Redesigning a nanobody against the small subunit of nitrite reductase

The site on this target sets a mixed chemical problem. Its centre is greasy: the strand residues L21, P22 and I23, followed by G24 and H25, lie near V36, V37 and L116. A binder has to cover that surface without leaving the polar backbone groups of the strands unsatisfied. Charge complicates the edges. The target's R35 sits in the middle of the site, while D19, D28, E41, D44 and D70 supply negative charge around it. A side chain that suits one patch may therefore be wrong a few residues away.

The target is the small subunit of the assimilatory NAD(P)H nitrite reductase from Pseudomonadota, part of an enzyme that reduces nitrite to ammonium. The sequence used here may be one domain of it.

Target sequence: MSNLATDYPAETTPAHHEDWLPIGHLDDIPRQGARVVARPEGDDIAIFRTADDALFAIGNRCPHQGGPLDQGLVHGHRVTCPLHGWRIQLEQGEAVAPDQGCVPRFPIRRDDRGNLYVRLTPVDAVKDAPET

The binder is a nanobody, a single antibody domain that reaches its target mainly through three loops, CDR1 to CDR3. Residues are numbered sequentially along each chain.

Starting nanobody: QVQLQESGGGLVQAGGSLRLSCVASGRDFSSLVMVWFRQAPGKERKFVAAIYEDKTGYAESVKGRFTISRDNAKNTVHLQMNSLKPEDTAVYYCHSINFKLNSKYWGKGTQVTVSS

Backbone model:
Amino acid sequence: MSNLATDYPAETTPAHHEDWLPIGHLDDIPRQGARVVARPEGDDIAIFRTADDALFAIGNRCPHQGGPLDQGLVHGHRVTCPLHGWRIQLEQGEAVAPDQGCVPRFPIRRDDRGNLYVRLTPVDAVKDAPET
Amino acid sequence: QVQLQESGGGLVQAGGSLRLSCVASGRDFSSLVMVWFRQAPGKERKFVAAIYEDKTGYAESVKGRFTISRDNAKNTVHLQMNSLKPEDTAVYYCHSINFKLNSKYWGKGTQVTVSS
């Protein structure tokens, strides 16, 4: 099983082991679509697959009024919330201007066979998050 | 639709062991992600362990002490819990995810109490 190395900087890795949750396979997510993973606390995580096969994991609740982002329209690296059309930029989990707000981001990774893994603890607020 | 039934909880002394089981209904058990969560009184549920096919993941607090496994012939996932501590006291919930169908289900939980 691969580990955390390149997804974002280890904040303070209290363990030498990562709590990566195996969730399924890339082929399970349609391009420009999403699948949902429950968290033990807080909102579900939406896992997005873009048309160019980029993967993003963000909180599934639109910052405006809680619309389910997994049901939104995915185009480019943005999702449009189905309730009021707010666009959320997937890399940073932030509403596209002039709208304001953010959703938590979660580490997501794939192995060389296409298996997917997510952490249920959001990326820390530190600006040195790893590139994917 | 999937229904989940946990069993194997109980009272055990610190340092002891328990084995939890969760039986899932349905034909596609081998394609499910099976997850254990636990919830201590007054706290939120926390991730414990997960298995998908032959891949496993563990919370830091249980790694090396707990082992998740599955028996696809019996539609059952197990959590072998060794070296139990009072901090492991919780209701343990079985959770299943069918990522392909975007569906998820919860069991009703089984109580584990570890006395010191």

In the starting model, V33 and V35 of CDR1 cover the target's I23 and L21. In CDR2, A50 and Y52 lie over P22, and K55 reaches N115 and Y117. In CDR3, F99 fills a pocket lined by I23, D28, I29, R35, V37, I47 and L116, K100 and N102 sit by R35, and K104 pairs with D44. Framework residues F37, R45 and F47 add contacts to P40, L120 and L21. The structures and the binding effects here are all computed, not measured, and may be mistaken.

The first variant is V33F, in CDR1. It is predicted to weaken binding greatly, so the starting design remains the parent. V33 rests against the target's I23; with phenylalanine the model finds no dependable placement for the binder. The larger aromatic ring may simply be too big for this spot.

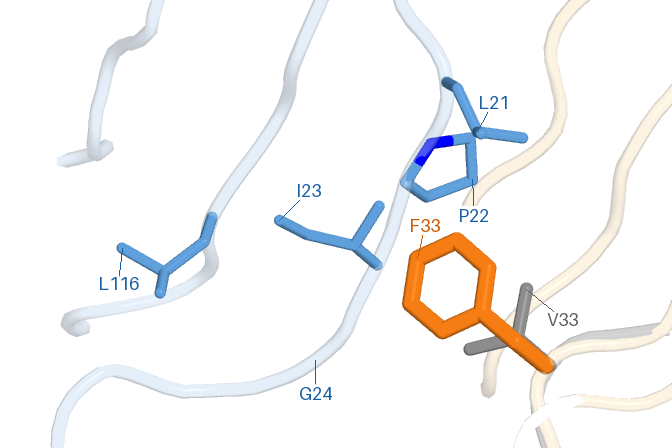
Close-up of V33F laid onto the earlier design's pose, with the old side chain gray, the new one orange and target residues L21, P22, I23, G24 and L116 blue. Here and below, any dashes link polar atoms that lie close in one sampled model; a bond that most other predictions lack is treated as absent in the text.

The next variant joins two CDR2 changes to one in CDR3: G57A/Y58L/I97V. It is predicted to bind worse, and the parent is kept. All three positions touch the target only lightly: G57 at W20 and P22, Y58 at E18 and D19, I97 at V36 and V37. The variant's pose is unreliable, so its contacts cannot be compared. Y58L does remove a polar group beside two acids, which may contribute, but the three changes are not separated here.

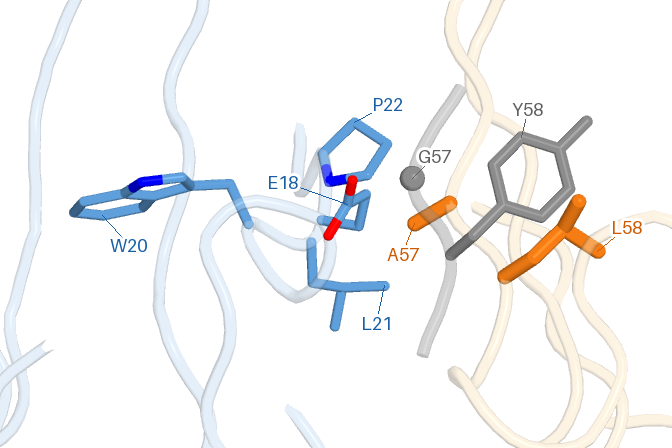
Close-up of G57A and Y58L, with target residues E18, W20, L21 and P22.

V33I/N102R changes CDR1 and CDR3 together. It is predicted to bind far worse, and the parent stands. V33 covers I23, while N102 packs against the target's R35 and its side chain hydrogen-bonds to the backbone of V36. The variant has no trustworthy pose. Arginine at 102 would bring positive charge towards R35, a plausible source of trouble, though the share owed to V33I is unknown.

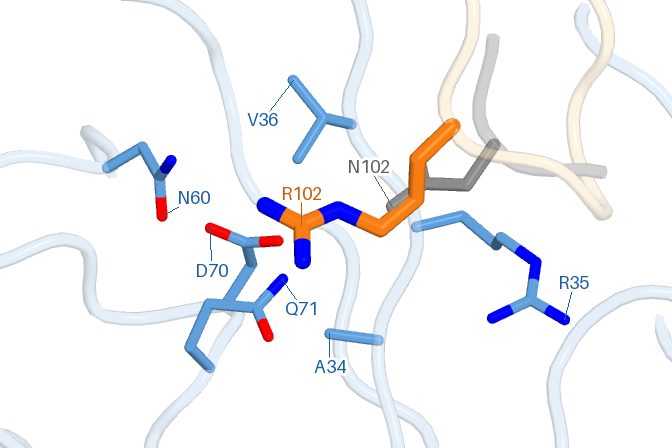
Close-up of N102R laid onto the earlier design's pose, with target residues A34, R35, V36, N60, D70 and Q71.

K55P, in CDR2, is predicted to strengthen binding and becomes the new parent. Both the old lysine and the new proline pack against the target's N115 and Y117, and the binder's Y52 loses its contact with P22. The contact list therefore does not account for the gain. One possibility is that a rigid, nonpolar proline gives up less freedom on binding than a long, charged lysine.

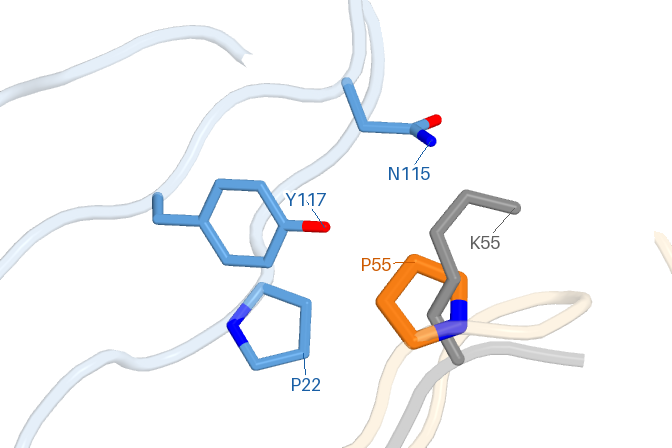
Close-up of K55P, with target residues P22, N115 and Y117.

Y52F/P55E alters two CDR2 neighbours. It is predicted to bind worse, and the K55P design is retained. F52 still covers G24 and regains P22. E55 gives up the packing on N115 and Y117 for a salt bridge to the target's R113 and a hydrogen bond to Y117, but it also lies near D111, another negative charge. That repulsion may offset the new bonds, although the loss of the tyrosine hydroxyl at 52 could matter too.

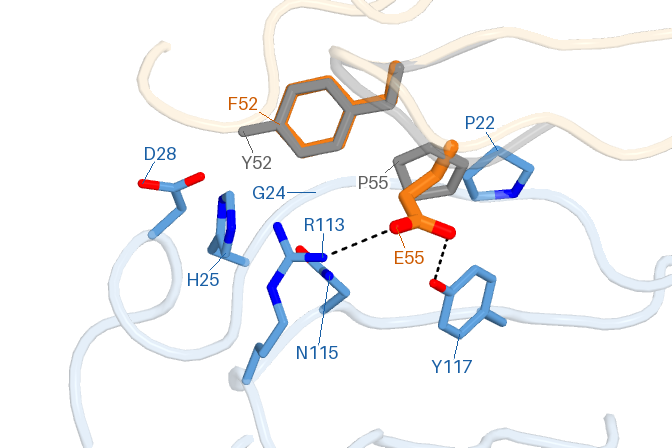
Close-up of P55E and Y52F, with target residues P22, G24, H25, D28, R113, N115 and Y117.

K100P, in CDR3, is predicted to weaken binding greatly, and it is dropped. K100 packs on the target's D28, and its backbone hydrogen-bonds to R35. P100 keeps neither contact. The whole pose shifts: F99 comes away from I23 and G24, E44 leaves E41, and I97 gains V37. Proline restricts the backbone, so the loop probably can no longer make its bond to R35.

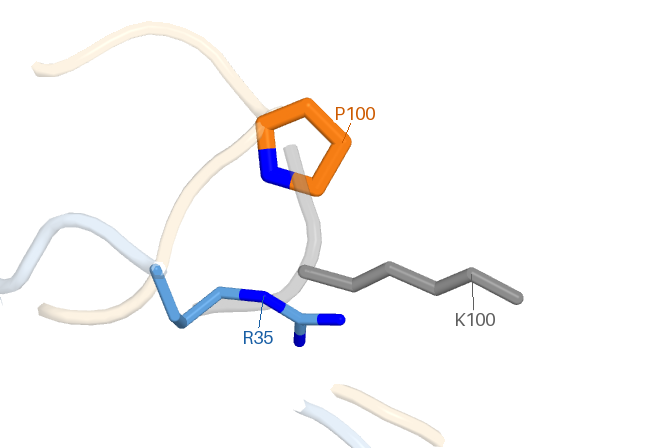
Close-up of K100P, with the old binder laid onto the new pose and target residue R35.

F99L/K100A changes the same stretch of CDR3. It is predicted to bind better and becomes the parent. L99 keeps I23, G24, D28, I29 and R35 but gives up the phenylalanine's contacts with V37 and I47. A100 keeps the packing on D28, and both residues keep their backbone hydrogen bonds to R35. Fewer contacts with a better prediction is not something the contact list explains, and the pair does not show which change helps.

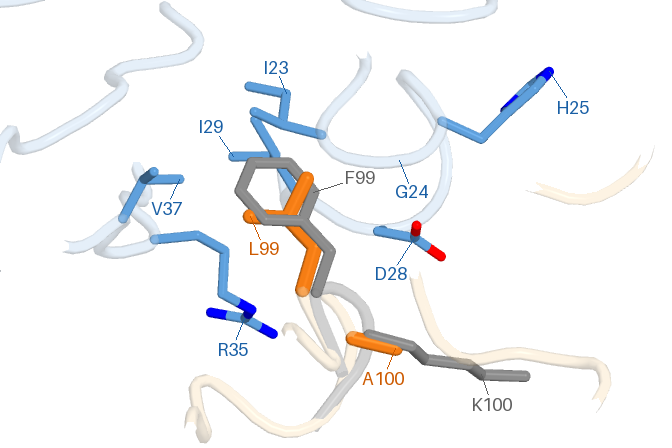
Close-up of F99L and K100A, with target residues I23, G24, H25, D28, I29, R35 and V37.

S31K/E53R/K104Q spans all three loops. It is predicted to strengthen binding, and all three changes are carried forward. Neither position 31 nor 53 makes a lasting contact before or after. At 104, lysine's salt bridge with the target's D44 gives way to side-chain hydrogen bonds to the backbone of V36 and A38, with packing on V37 and A38. Y52 also gains H25. Glutamine's uncharged polar side chain seems well matched to exposed strand backbone, but the gain belongs to the trio.

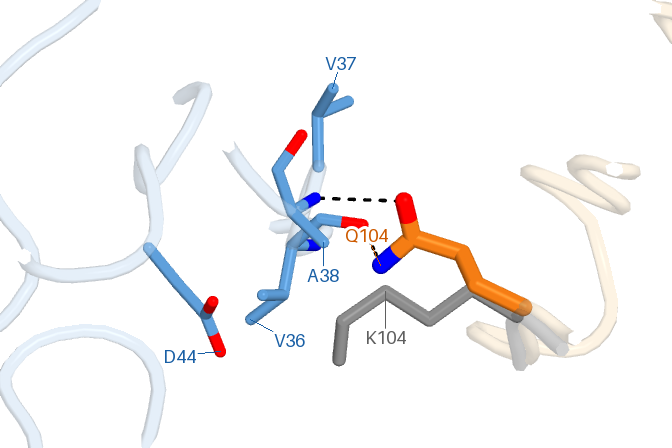
Close-up of K104Q, with target residues V36, V37, A38 and D44.

N102Y, in CDR3, is predicted to bind far worse, and the parent is unchanged. N102 packs on R35 and hydrogen-bonds to the backbone of V36. Y102 packs on both residues and bonds instead to the target's D70, while K63 gains a salt bridge with D19. Elsewhere, E60 loses its backbone bond to D19, L99 loses G24 and W106 loses P40. The bulkier tyrosine probably disturbs a fit that the small asparagine allows.

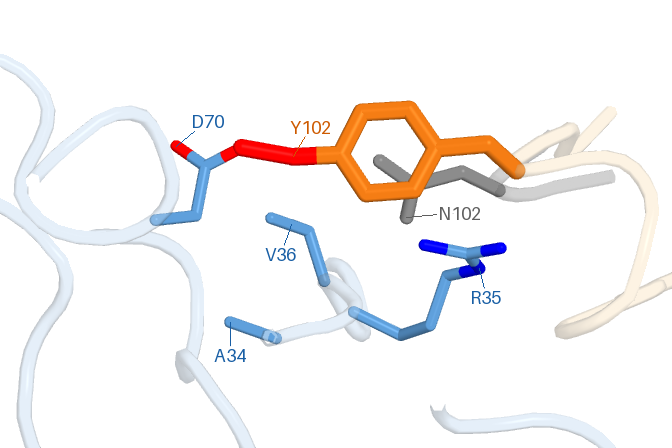
Close-up of N102Y, with target residues A34, R35, V36 and D70.

L99F puts phenylalanine back at 99 while leaving A100 in place. It is predicted to weaken binding greatly, so leucine stays. F99 recovers V37 and I47 and keeps every contact L99 had, including the backbone bond to R35; the only listed loss is Y52's contact with H25. This isolates position 99 and favors leucine there, in this background. The contacts do not show why, though the smaller side chain may fit with less strain.

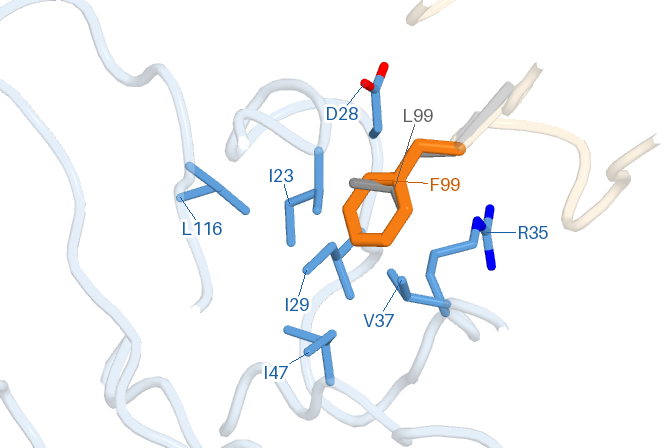
Close-up of L99F, with target residues I23, D28, I29, R35, V37, I47 and L116.

I51N/A59D makes two changes in CDR2. It is predicted to bind far worse and is set aside. I51 lightly touches the target's P22, and A59 lightly touches D19. The variant has no reliable pose. D59 would place a negative charge near the negative D19, a likely handicap, but the effect of I51N cannot be separated from it.

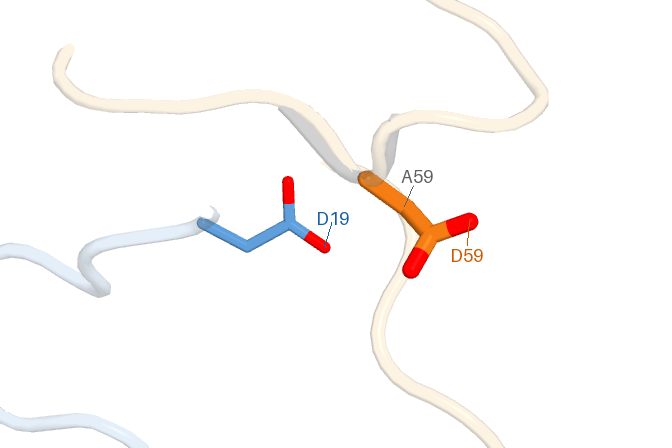
Close-up of A59D laid onto the earlier design's pose, with target residue D19.

G57A now appears alone. It is predicted to leave binding about unchanged, and the parent keeps its glycine. A57 makes the same light contacts with W20 and P22. Y52 loses H25, P55 loses N115 and W106 loses P40, apparently at little cost. One extra methyl group seems tolerable here, which suggests that the earlier triple's loss came mostly from Y58L, I97V or the combination.

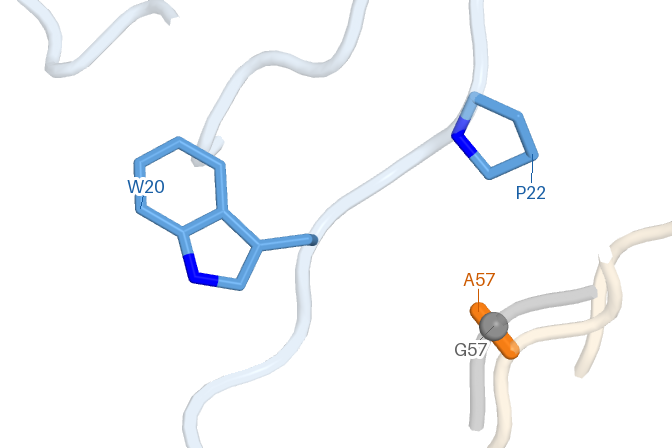
Close-up of G57A, with target residues W20 and P22.

V35L/I97Y/Q104E changes one CDR1 and two CDR3 residues. It is predicted to bind far worse, and the parent holds. V35 covers L21, I97 brushes I23 and V37, and Q104 bonds to the backbone of V36 and A38. No dependable pose emerges for the variant. Glutamate would add a negative charge near the target's D44, which may hurt, but the larger side chains at 35 and 97 are equally open to suspicion.

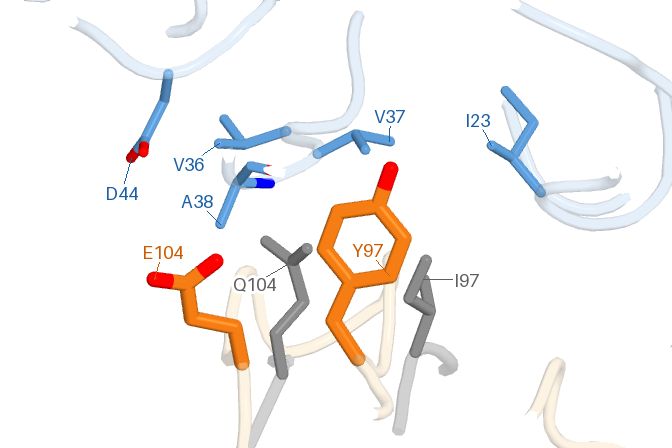
Close-up of I97Y and Q104E laid onto the earlier design's pose, with target residues I23, V36, V37, A38 and D44.

V33S returns to CDR1. It is predicted to strengthen binding and becomes the parent. V33 packs on P22 and I23; S33 keeps I23 and hydrogen-bonds through its side chain to the backbone of P22. Serine is small enough to fit and polar enough to satisfy the strand, a reading that agrees with the poor predictions for the variants carrying phenylalanine or isoleucine here.

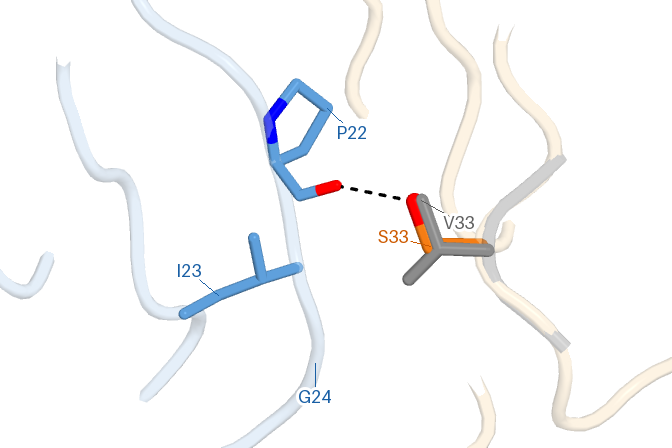
Close-up of V33S, with target residues P22, I23 and G24.

Q104N shortens a CDR3 side chain. It is predicted to make little difference to binding, and glutamine is kept. N104 retains the hydrogen bonds to the backbone of V36 and A38 and the packing on V37 and A38. The two residues carry the same amide group, which probably explains why they are interchangeable here.

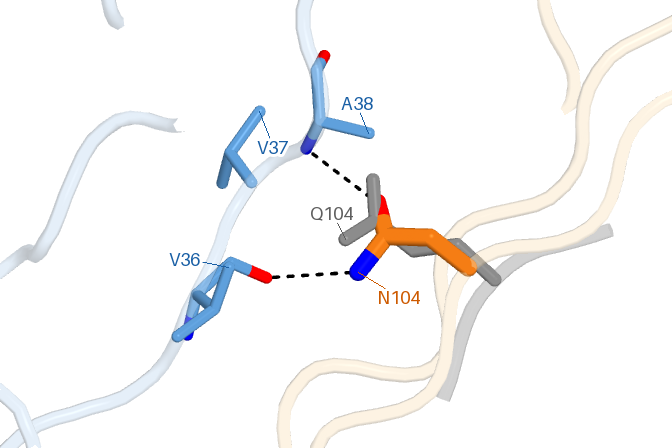
Close-up of Q104N, with target residues V36, V37 and A38.

I51F/Y52N/N102R combines two CDR2 changes with one in CDR3. It is predicted to weaken binding greatly, and none is adopted. F51 still only brushes P22. N52 keeps P22 but loses G24 and H25, and R102 loses the bond to V36 while sitting close to the target's R35, like charge against like. A new salt bridge from R53 to D28 does not rescue the variant. Repulsion at 102 is a reasonable suspect, but the changes are not separated.

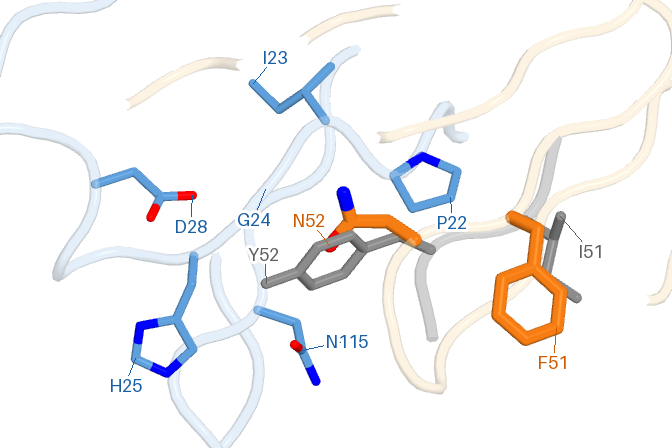
Close-up of Y52N and I51F, with target residues P22, I23, G24, H25, D28 and N115.

G57I/L99W/Q104H enlarges one CDR2 position and alters two in CDR3. It is predicted to bind far worse, and the parent remains. G57 only grazes W20 and P22, but L99 fills the pocket around I23 and R35, and Q104 bonds to the backbone of V36 and A38. The variant's pose is not dependable. Tryptophan is larger still than the phenylalanine that does poorly at 99, so crowding is likely, though not proven by this trio.

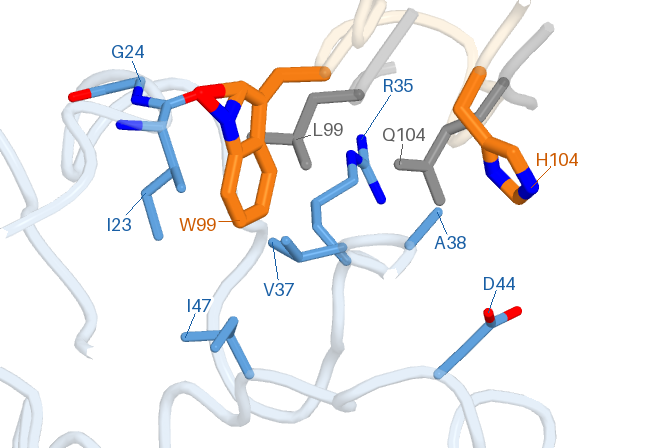
Close-up of L99W and Q104H, with target residues I23, G24, R35, V37, A38, D44 and I47.

A100R, in CDR3, is predicted to bind about as well as the parent, which keeps its alanine. R100 packs on D28 and holds the backbone hydrogen bond to R35, exactly as A100 does. The side chain seems to matter less here than the backbone bond, which only the proline variant loses.

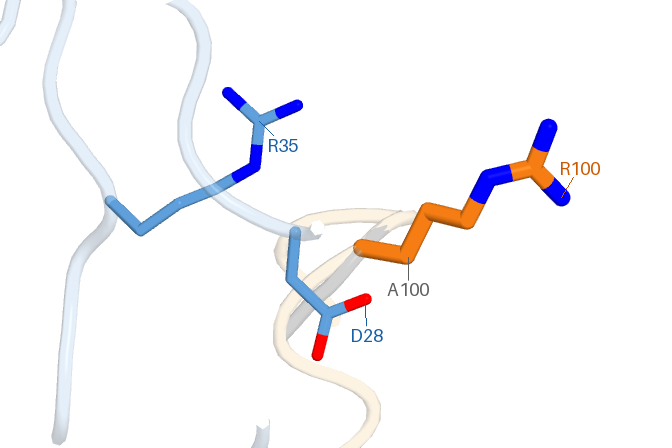
Close-up of A100R, with target residues D28 and R35.

The best design overall is thus the parent carrying S31K, V33S, E53R, K55P, F99L, K100A and K104Q. It is predicted to bind far better than the starting nanobody.

Best design: QVQLQESGGGLVQAGGSLRLSCVASGRDFSKLSMVWFRQAPGKERKFVAAIYRDPTGYAESVKGRFTISRDNAKNTVHLQMNSLKPEDTAVYYCHSINLALNSQYWGKGTQVTVSS

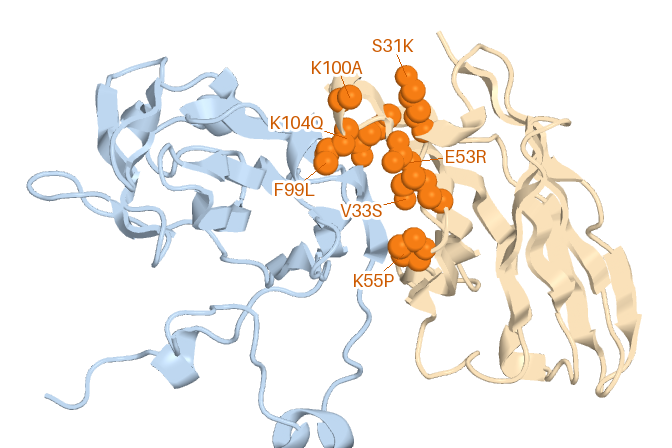
The whole final complex, target pale blue and binder pale orange, with the side chains that differ from the start shown as orange spheres.

What the predictions favor is a close, modestly sized fit over the target's strands, with polar side chains where backbone is exposed. At 33, a small polar serine suits P22 and I23, and bulkier phenylalanine is to be avoided. At 99, leucine is favored over phenylalanine despite making fewer contacts. At 102, asparagine serves R35 and the backbone of V36; tyrosine does badly, and arginine fails in both combinations that include it. At 104, glutamine or asparagine can bond to the backbone of V36 and A38, while a negative charge near D44 looks risky.

At 100, the aim is to keep the backbone bond to R35: alanine and arginine do equally well, and proline should be avoided. At 55, proline against N115 and Y117 is favored over lysine, and glutamate near D111 looks poor, though it was tried only alongside Y52F. Y52, V35 and A50 cover P22, L21 and their neighbours in the final model; the changes tried at 52 and 35 came only in losing combinations, so keeping those residues is the cautious choice. Position 57 tolerates alanine, and a new acid at 59, facing D19, is best avoided. The benefit of K31 and R53 remains unassigned, since they arrived together with Q104.